# Mutating a minibinder against an anti-sigma factor antagonist

The target was an anti-sigma factor antagonist from Chloroflexota.

Target sequence: MEMKTRLVDKVNIIDISGRLDANTVAPVAAWLEQMTTKPGCRVLVNLSETIFVDSTGLATLVQGMKRSQQHQGEIYLCGMRRSVYMTFELTRLDKAFTIFADEEHALKAFAK

Starting binder sequence: MSYAEKIKRAFRQFKEGEEEGNSREATQGIIDFIKVLQEMKKDGLSEEEMDEIFEKALEEMAEELSEEQREFFRDLYDIMKSR

All structures, and every verdict of stronger, weaker or unchanged binding, were computed rather than measured.

## Mutant 1: E71T, F72Y

On binder helix 4, Glu71 grazed target Gln63, and Phe72 rested against target Ala59 and Val62. The mutant ranked worse than the starting design, which remained the parent. It could not be placed reliably on the target, so contacts offered no explanation.

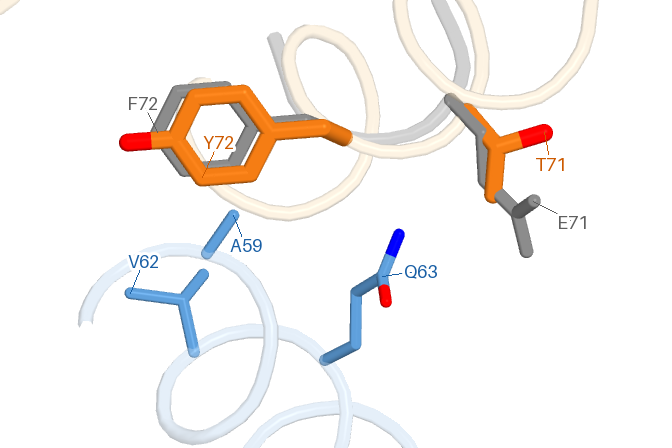
F72Y and E71T, with old side chains in gray, new ones in orange, and target Ala59, Val62 and Gln63 in blue. These views use one predicted model apiece and draw its polar contacts as dashes; the text counts only contacts that most of the models share.

## Mutant 2: I34S

Ile34, on binder helix 2, lay against target Arg92. Serine was predicted to boost binding and was carried forward. It kept that contact and hydrogen-bonded to the backbone of target Thr91, while binder Ile79 and Met80 gained packing. A small hydroxyl side chain probably suited this accessible backbone.

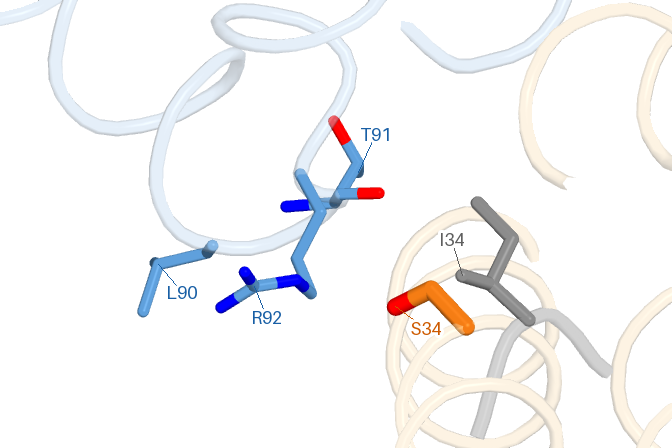
I34S beside target Leu90, Thr91 and Arg92.

## Mutant 3: S34T, D78Y, R83L

Binder Ser34 bonded to target Thr91, Asp78 formed a salt bridge with target Lys66, and the terminal Arg83 hydrogen-bonded to the backbone of target Lys95 and Ala96. This combination ranked lower and was dropped. Thr34 preserved its bond, but Tyr78 made no lasting contact and Leu83 kept only packing. The lost polar interactions may have been the cost.

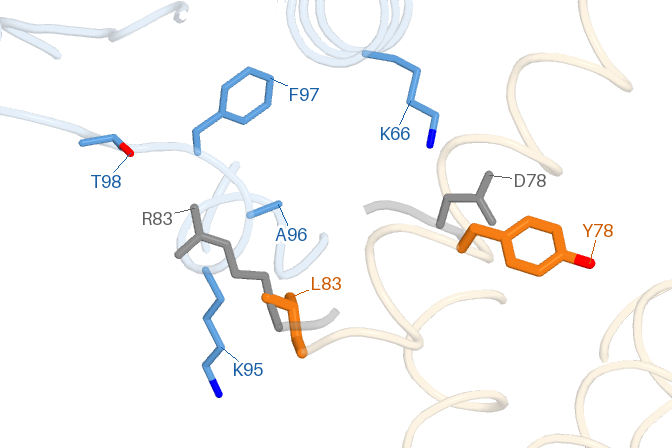
R83L and D78Y with target Lys66, Lys95 and Ala96.

## Mutant 4: S23K

Ser23, on binder helix 2, brushed target Phe52 and Asp54. With lysine there, the design ranked far worse than the parent. No dependable binding geometry emerged; perhaps a long side chain did not fit, despite the opposite charge nearby.

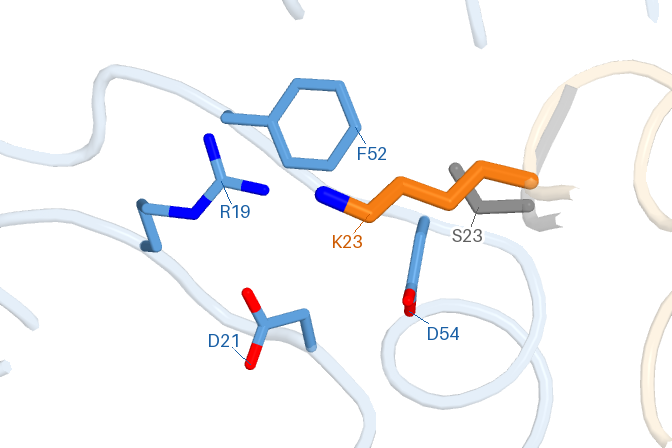
S23K near target Arg19, Asp21, Phe52 and Asp54.

## Mutant 5: T27I, D75A, L76Y

Binder Thr27, on helix 2, skimmed target Asp54, Ser55, Thr87 and Thr91. On helix 4, Asp75 leaned on target Lys66, and Leu76 scarcely reached target Val62 and Leu93. The mutant ranked higher and became the parent.

Ile27 nestled against target Ser55 and Leu58, while Ala75 made only faint contact. Tyr76 met target Leu93 and took over the bond to the Thr91 backbone from binder Ser34. Binder Glu18 also gained a hydrogen bond to target Ser55. Fuller packing plausibly helped, though no mutation was tested alone.

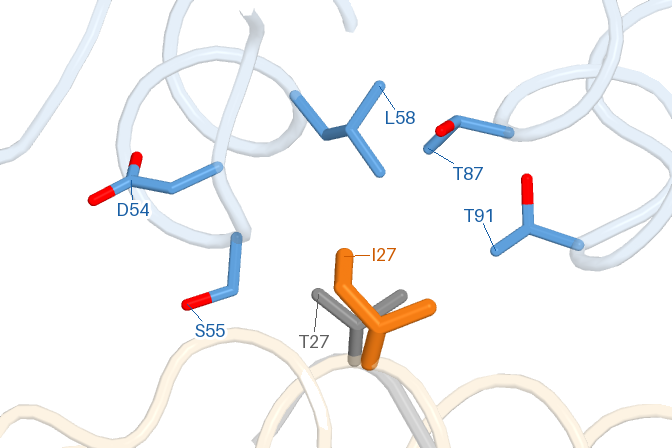
T27I among target Asp54, Ser55, Leu58, Thr87 and Thr91.

## Mutant 6: E68R, F72L, A75R

Along binder helix 4, Glu68 grazed target Gln63, Phe72 covered target Ala59 and Val62, and Ala75 lightly touched target Val62 and Lys66. These mutations were predicted to diminish binding greatly and were discarded. The complex could not be modelled with confidence. Losing the ring and adding positive charge near target Lys66 were both possible causes.

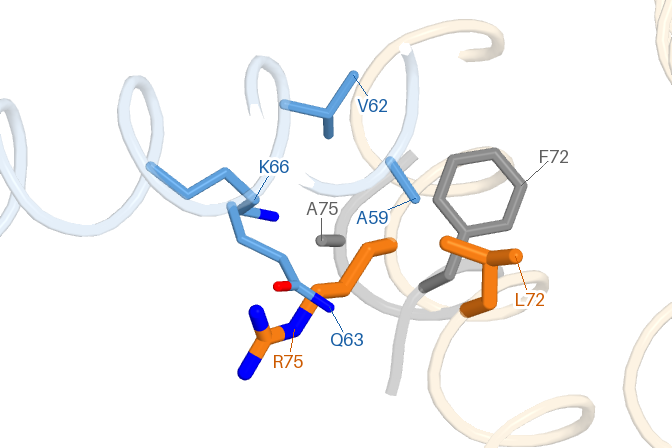
F72L and A75R with target Ala59, Val62, Gln63 and Lys66.

## Mutant 7: D32N, R83K

Binder Asp32 had no lasting target contact, whereas Arg83 hydrogen-bonded with target Arg92 and Lys95 and lay against Lys95 and Ala96. The pair ranked better, and both were kept. Asn32 stayed out of contact, Lys83 touched the target only loosely, and binder Lys41 approached the like-charged target Arg92. These contacts did not explain the gain.

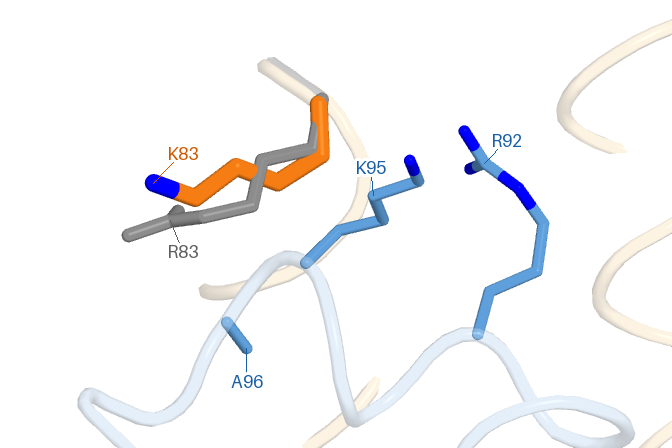
R83K near target Arg92, Lys95 and Ala96.

## Mutant 8: I31F, I79V

Binder Ile31, on helix 2, sat against target Leu90 and Thr91, and Ile79, on helix 4, against target Met65 and Lys66. The mutant ranked far lower, so the parent stood. Phe31 lost target Thr91, and Val79 exchanged target Lys66 for Ala96. The ring may have been too bulky, although the shorter valine could also have contributed.

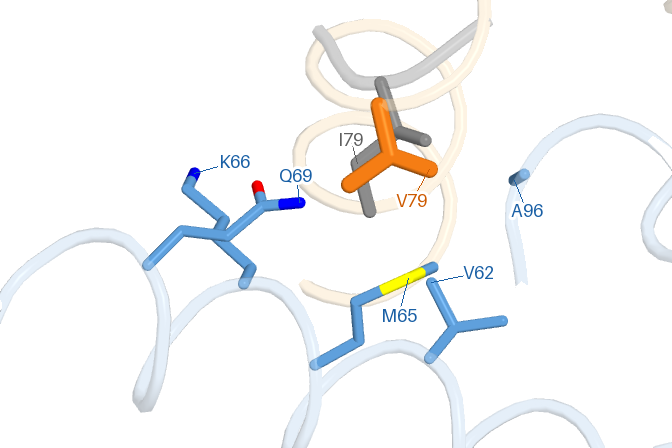
I79V with target Val62, Met65, Lys66, Gln69 and Ala96.

## Mutant 9: I31V, S82D

Binder Ile31 contacted target Leu90 and Thr91, while Ser82, in the tail, had no regular partner. Together, the mutations were predicted to boost binding, giving a new parent. Val31 held both contacts and Asp82 remained free. Binder Ser23 settled against target Asp54, and the Lys83 backbone bonded to target Arg92. Valine possibly allowed closer seating, but the added negative charge might also have mattered.

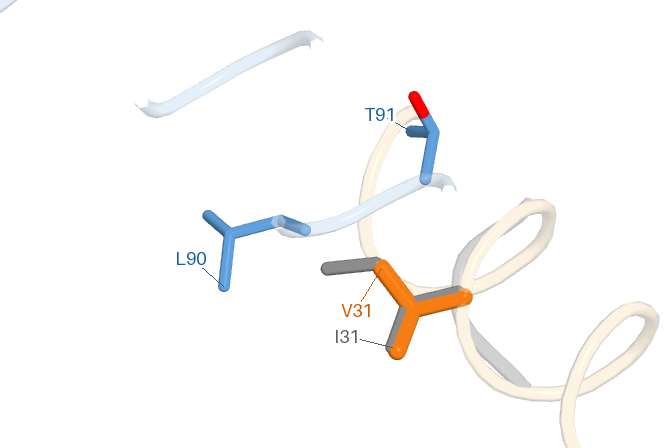
I31V beside target Leu90 and Thr91.

## Mutant 10: E18S, I79V

Glu18, on binder helix 1, hydrogen-bonded to target Ser55, and Ile79 touched target Met65 and Lys66. Shortening both gave a design that ranked worse and was set aside. Ser18 lost the bond, and Val79 again traded target Lys66 for Ala96. Reduced reach at either site could have been responsible.

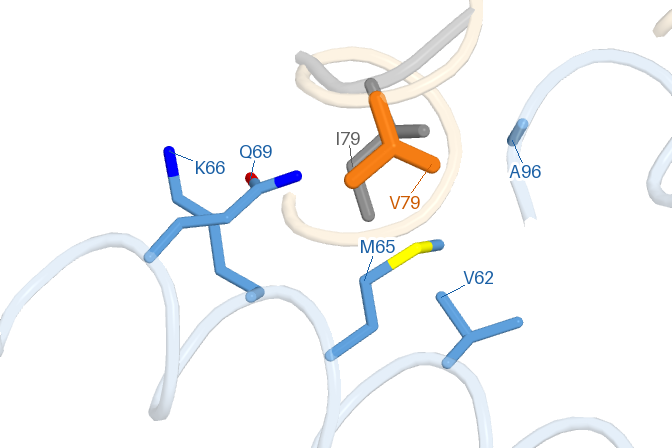
I79V near target Met65, Lys66 and Ala96.

## Mutant 11: E19A, E71N, I79L

Binder Glu19 had no persistent contact, Glu71 brushed target Gln63, and Ile79 lay on target Met65 and Lys66. The ranking hardly moved, and the parent was retained. Ala19 and Asn71 were out of contact, while Leu79 kept target Met65 but not Lys66. That packing against the lysine therefore seemed dispensable here.

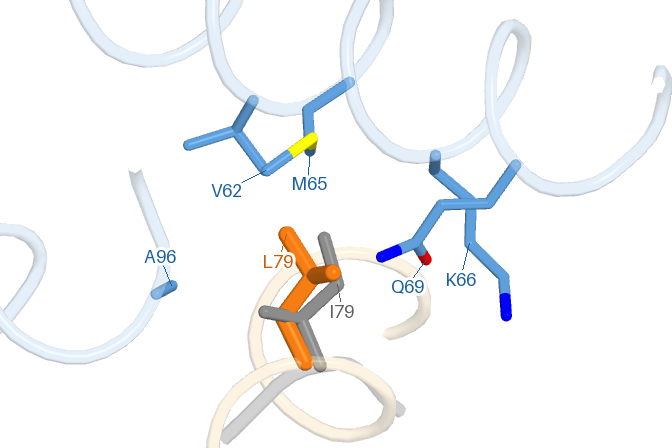
I79L with target Val62, Met65, Lys66, Gln69 and Ala96.

## Mutant 12: E18Y, F72Y

Binder Glu18 bonded to target Ser55, and Phe72 pressed against target Ala59 and Val62. The double tyrosine mutant ranked far worse than the parent and had no reliable placement. As F72Y also featured in mutant 1, a hydroxyl may have been unwelcome on this nonpolar patch, but neither mutant isolated it.

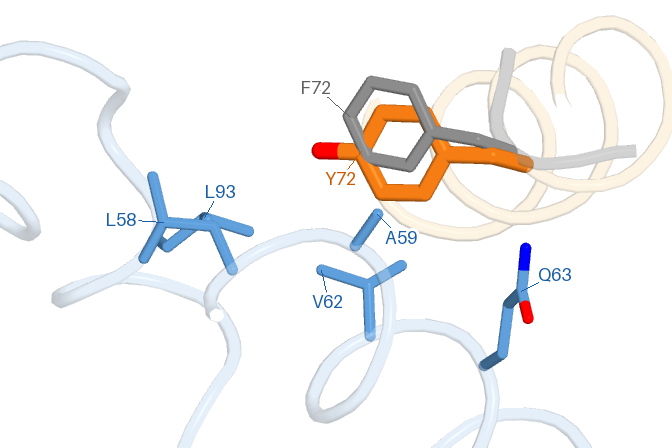
F72Y, laid onto the parent's pose, with target Leu58, Ala59, Val62, Gln63 and Leu93.

## Mutant 13: F54V, E68N, E71N

Phe54, on binder helix 3, made no sustained target contact, and Glu68 and Glu71 only skimmed target Gln63. Predicted binding was essentially unchanged, and the parent stayed. Asn68 kept its faint contact, Val54 and Asn71 had none, and binder Ile79 shifted from target Met65 toward Val62 and Ala96. The mutated sites appeared peripheral.

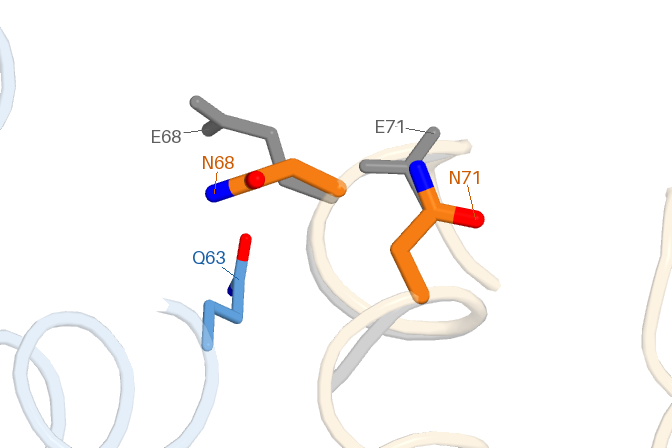
E68N and E71N near target Gln63.

## Mutant 14: E68N, R74Q

On binder helix 4, Glu68 just reached target Gln63, and Arg74 had no stable partner on the target. This mutant ranked about level with the parent and was not adopted. Its contacts were unaltered, suggesting that neither charge mattered much.

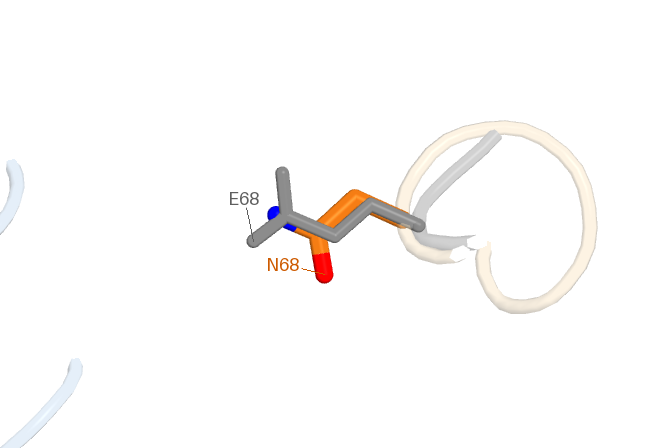
E68N, with no target residue close enough to be drawn.

## Mutant 15: I30Q, Y76F, I79V

Binder Ile30 rested on target Thr91, Tyr76 bonded to that residue's backbone and touched target Leu93, and Ile79 met target Met65 and Lys66. The set was predicted to diminish binding and was not kept.

Gln30 hydrogen-bonded to the backbone of target Ser55, and Val79 added target Ala96 to its contacts. Phe76 retained its packing but lacked the hydroxyl, and the Thr91 bond passed back to binder Ser34. Tyrosine may have been the better partner for that backbone, though the other mutations could share the blame.

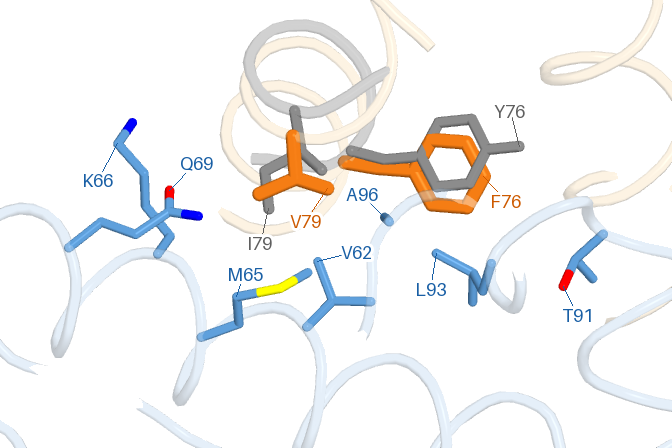
I79V and Y76F with target Met65, Lys66, Thr91, Leu93 and Ala96.

## Mutant 16: Q38R, Y76L, M80D

Binder Gln38 and Met80 both lay against target Arg92, with Gln38 also hydrogen-bonding to it, while Tyr76 engaged target Thr91 and Leu93. The result ranked far lower than the parent. Arg38 placed a positive charge beside target Arg92, Leu76 lost the backbone bond and moved to target Val62, and Asp80 fell out of contact. Repulsion and lost interactions probably combined.

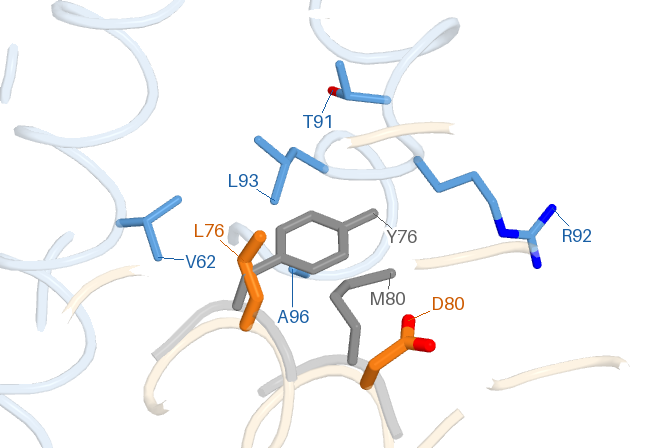
Y76L and M80D with target Val62, Thr91, Arg92, Leu93 and Ala96.

## What this target wants from a binder

Mutant 9 was the best design and ranked far better than the start, with a confidently predicted interface. It carried T27I, I31V, D32N, I34S, D75A, L76Y, S82D and R83K.

Final binder sequence: MSYAEKIKRAFRQFKEGEEEGNSREAIQGIVNFSKVLQEMKKDGLSEEEMDEIFEKALEEMAEELSEEQREFFRAYYDIMKDK

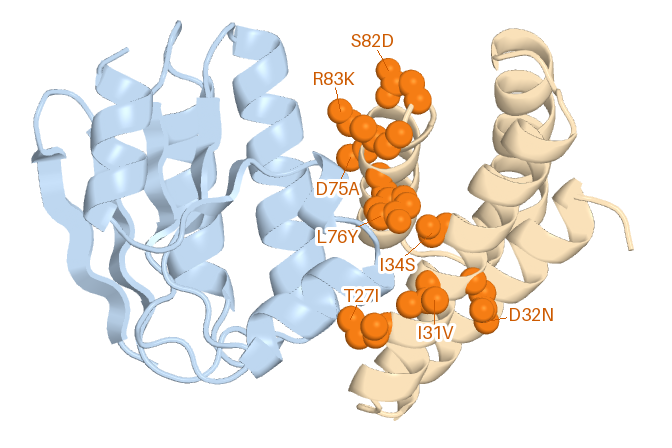
The final complex, with the target in pale blue, the binder in pale orange and side chains that differ from the start as orange spheres.

Binder helices 2 and 4 carried most of the interface. On helix 2, the predictions favored aliphatic side chains: Ile27 against target Ser55 and Leu58, and Ile30 and Val31 around target Leu90 and Thr91. They also favored small serines at 23 and 34, the only preferences tested by single mutations, and neutral Gln38 beside target Arg92.

On helix 4, they favored Phe72 over target Ala59 and Val62, Tyr76 reaching the backbone of target Thr91, isoleucine or leucine at 79 against target Met65, and Met80 against target Arg92. Acidic side chains completed the pattern, with Asp78 pairing with target Lys66 and, from helix 1, Glu18 bonding to target Ser55.

With the caution due to combined mutations, the predictions argued against bulk at binder positions 23 and 31, replacing Phe72, removing the Tyr76 hydroxyl, valine at 79, and arginine facing target Lys66 or Arg92 from positions 75 or 38.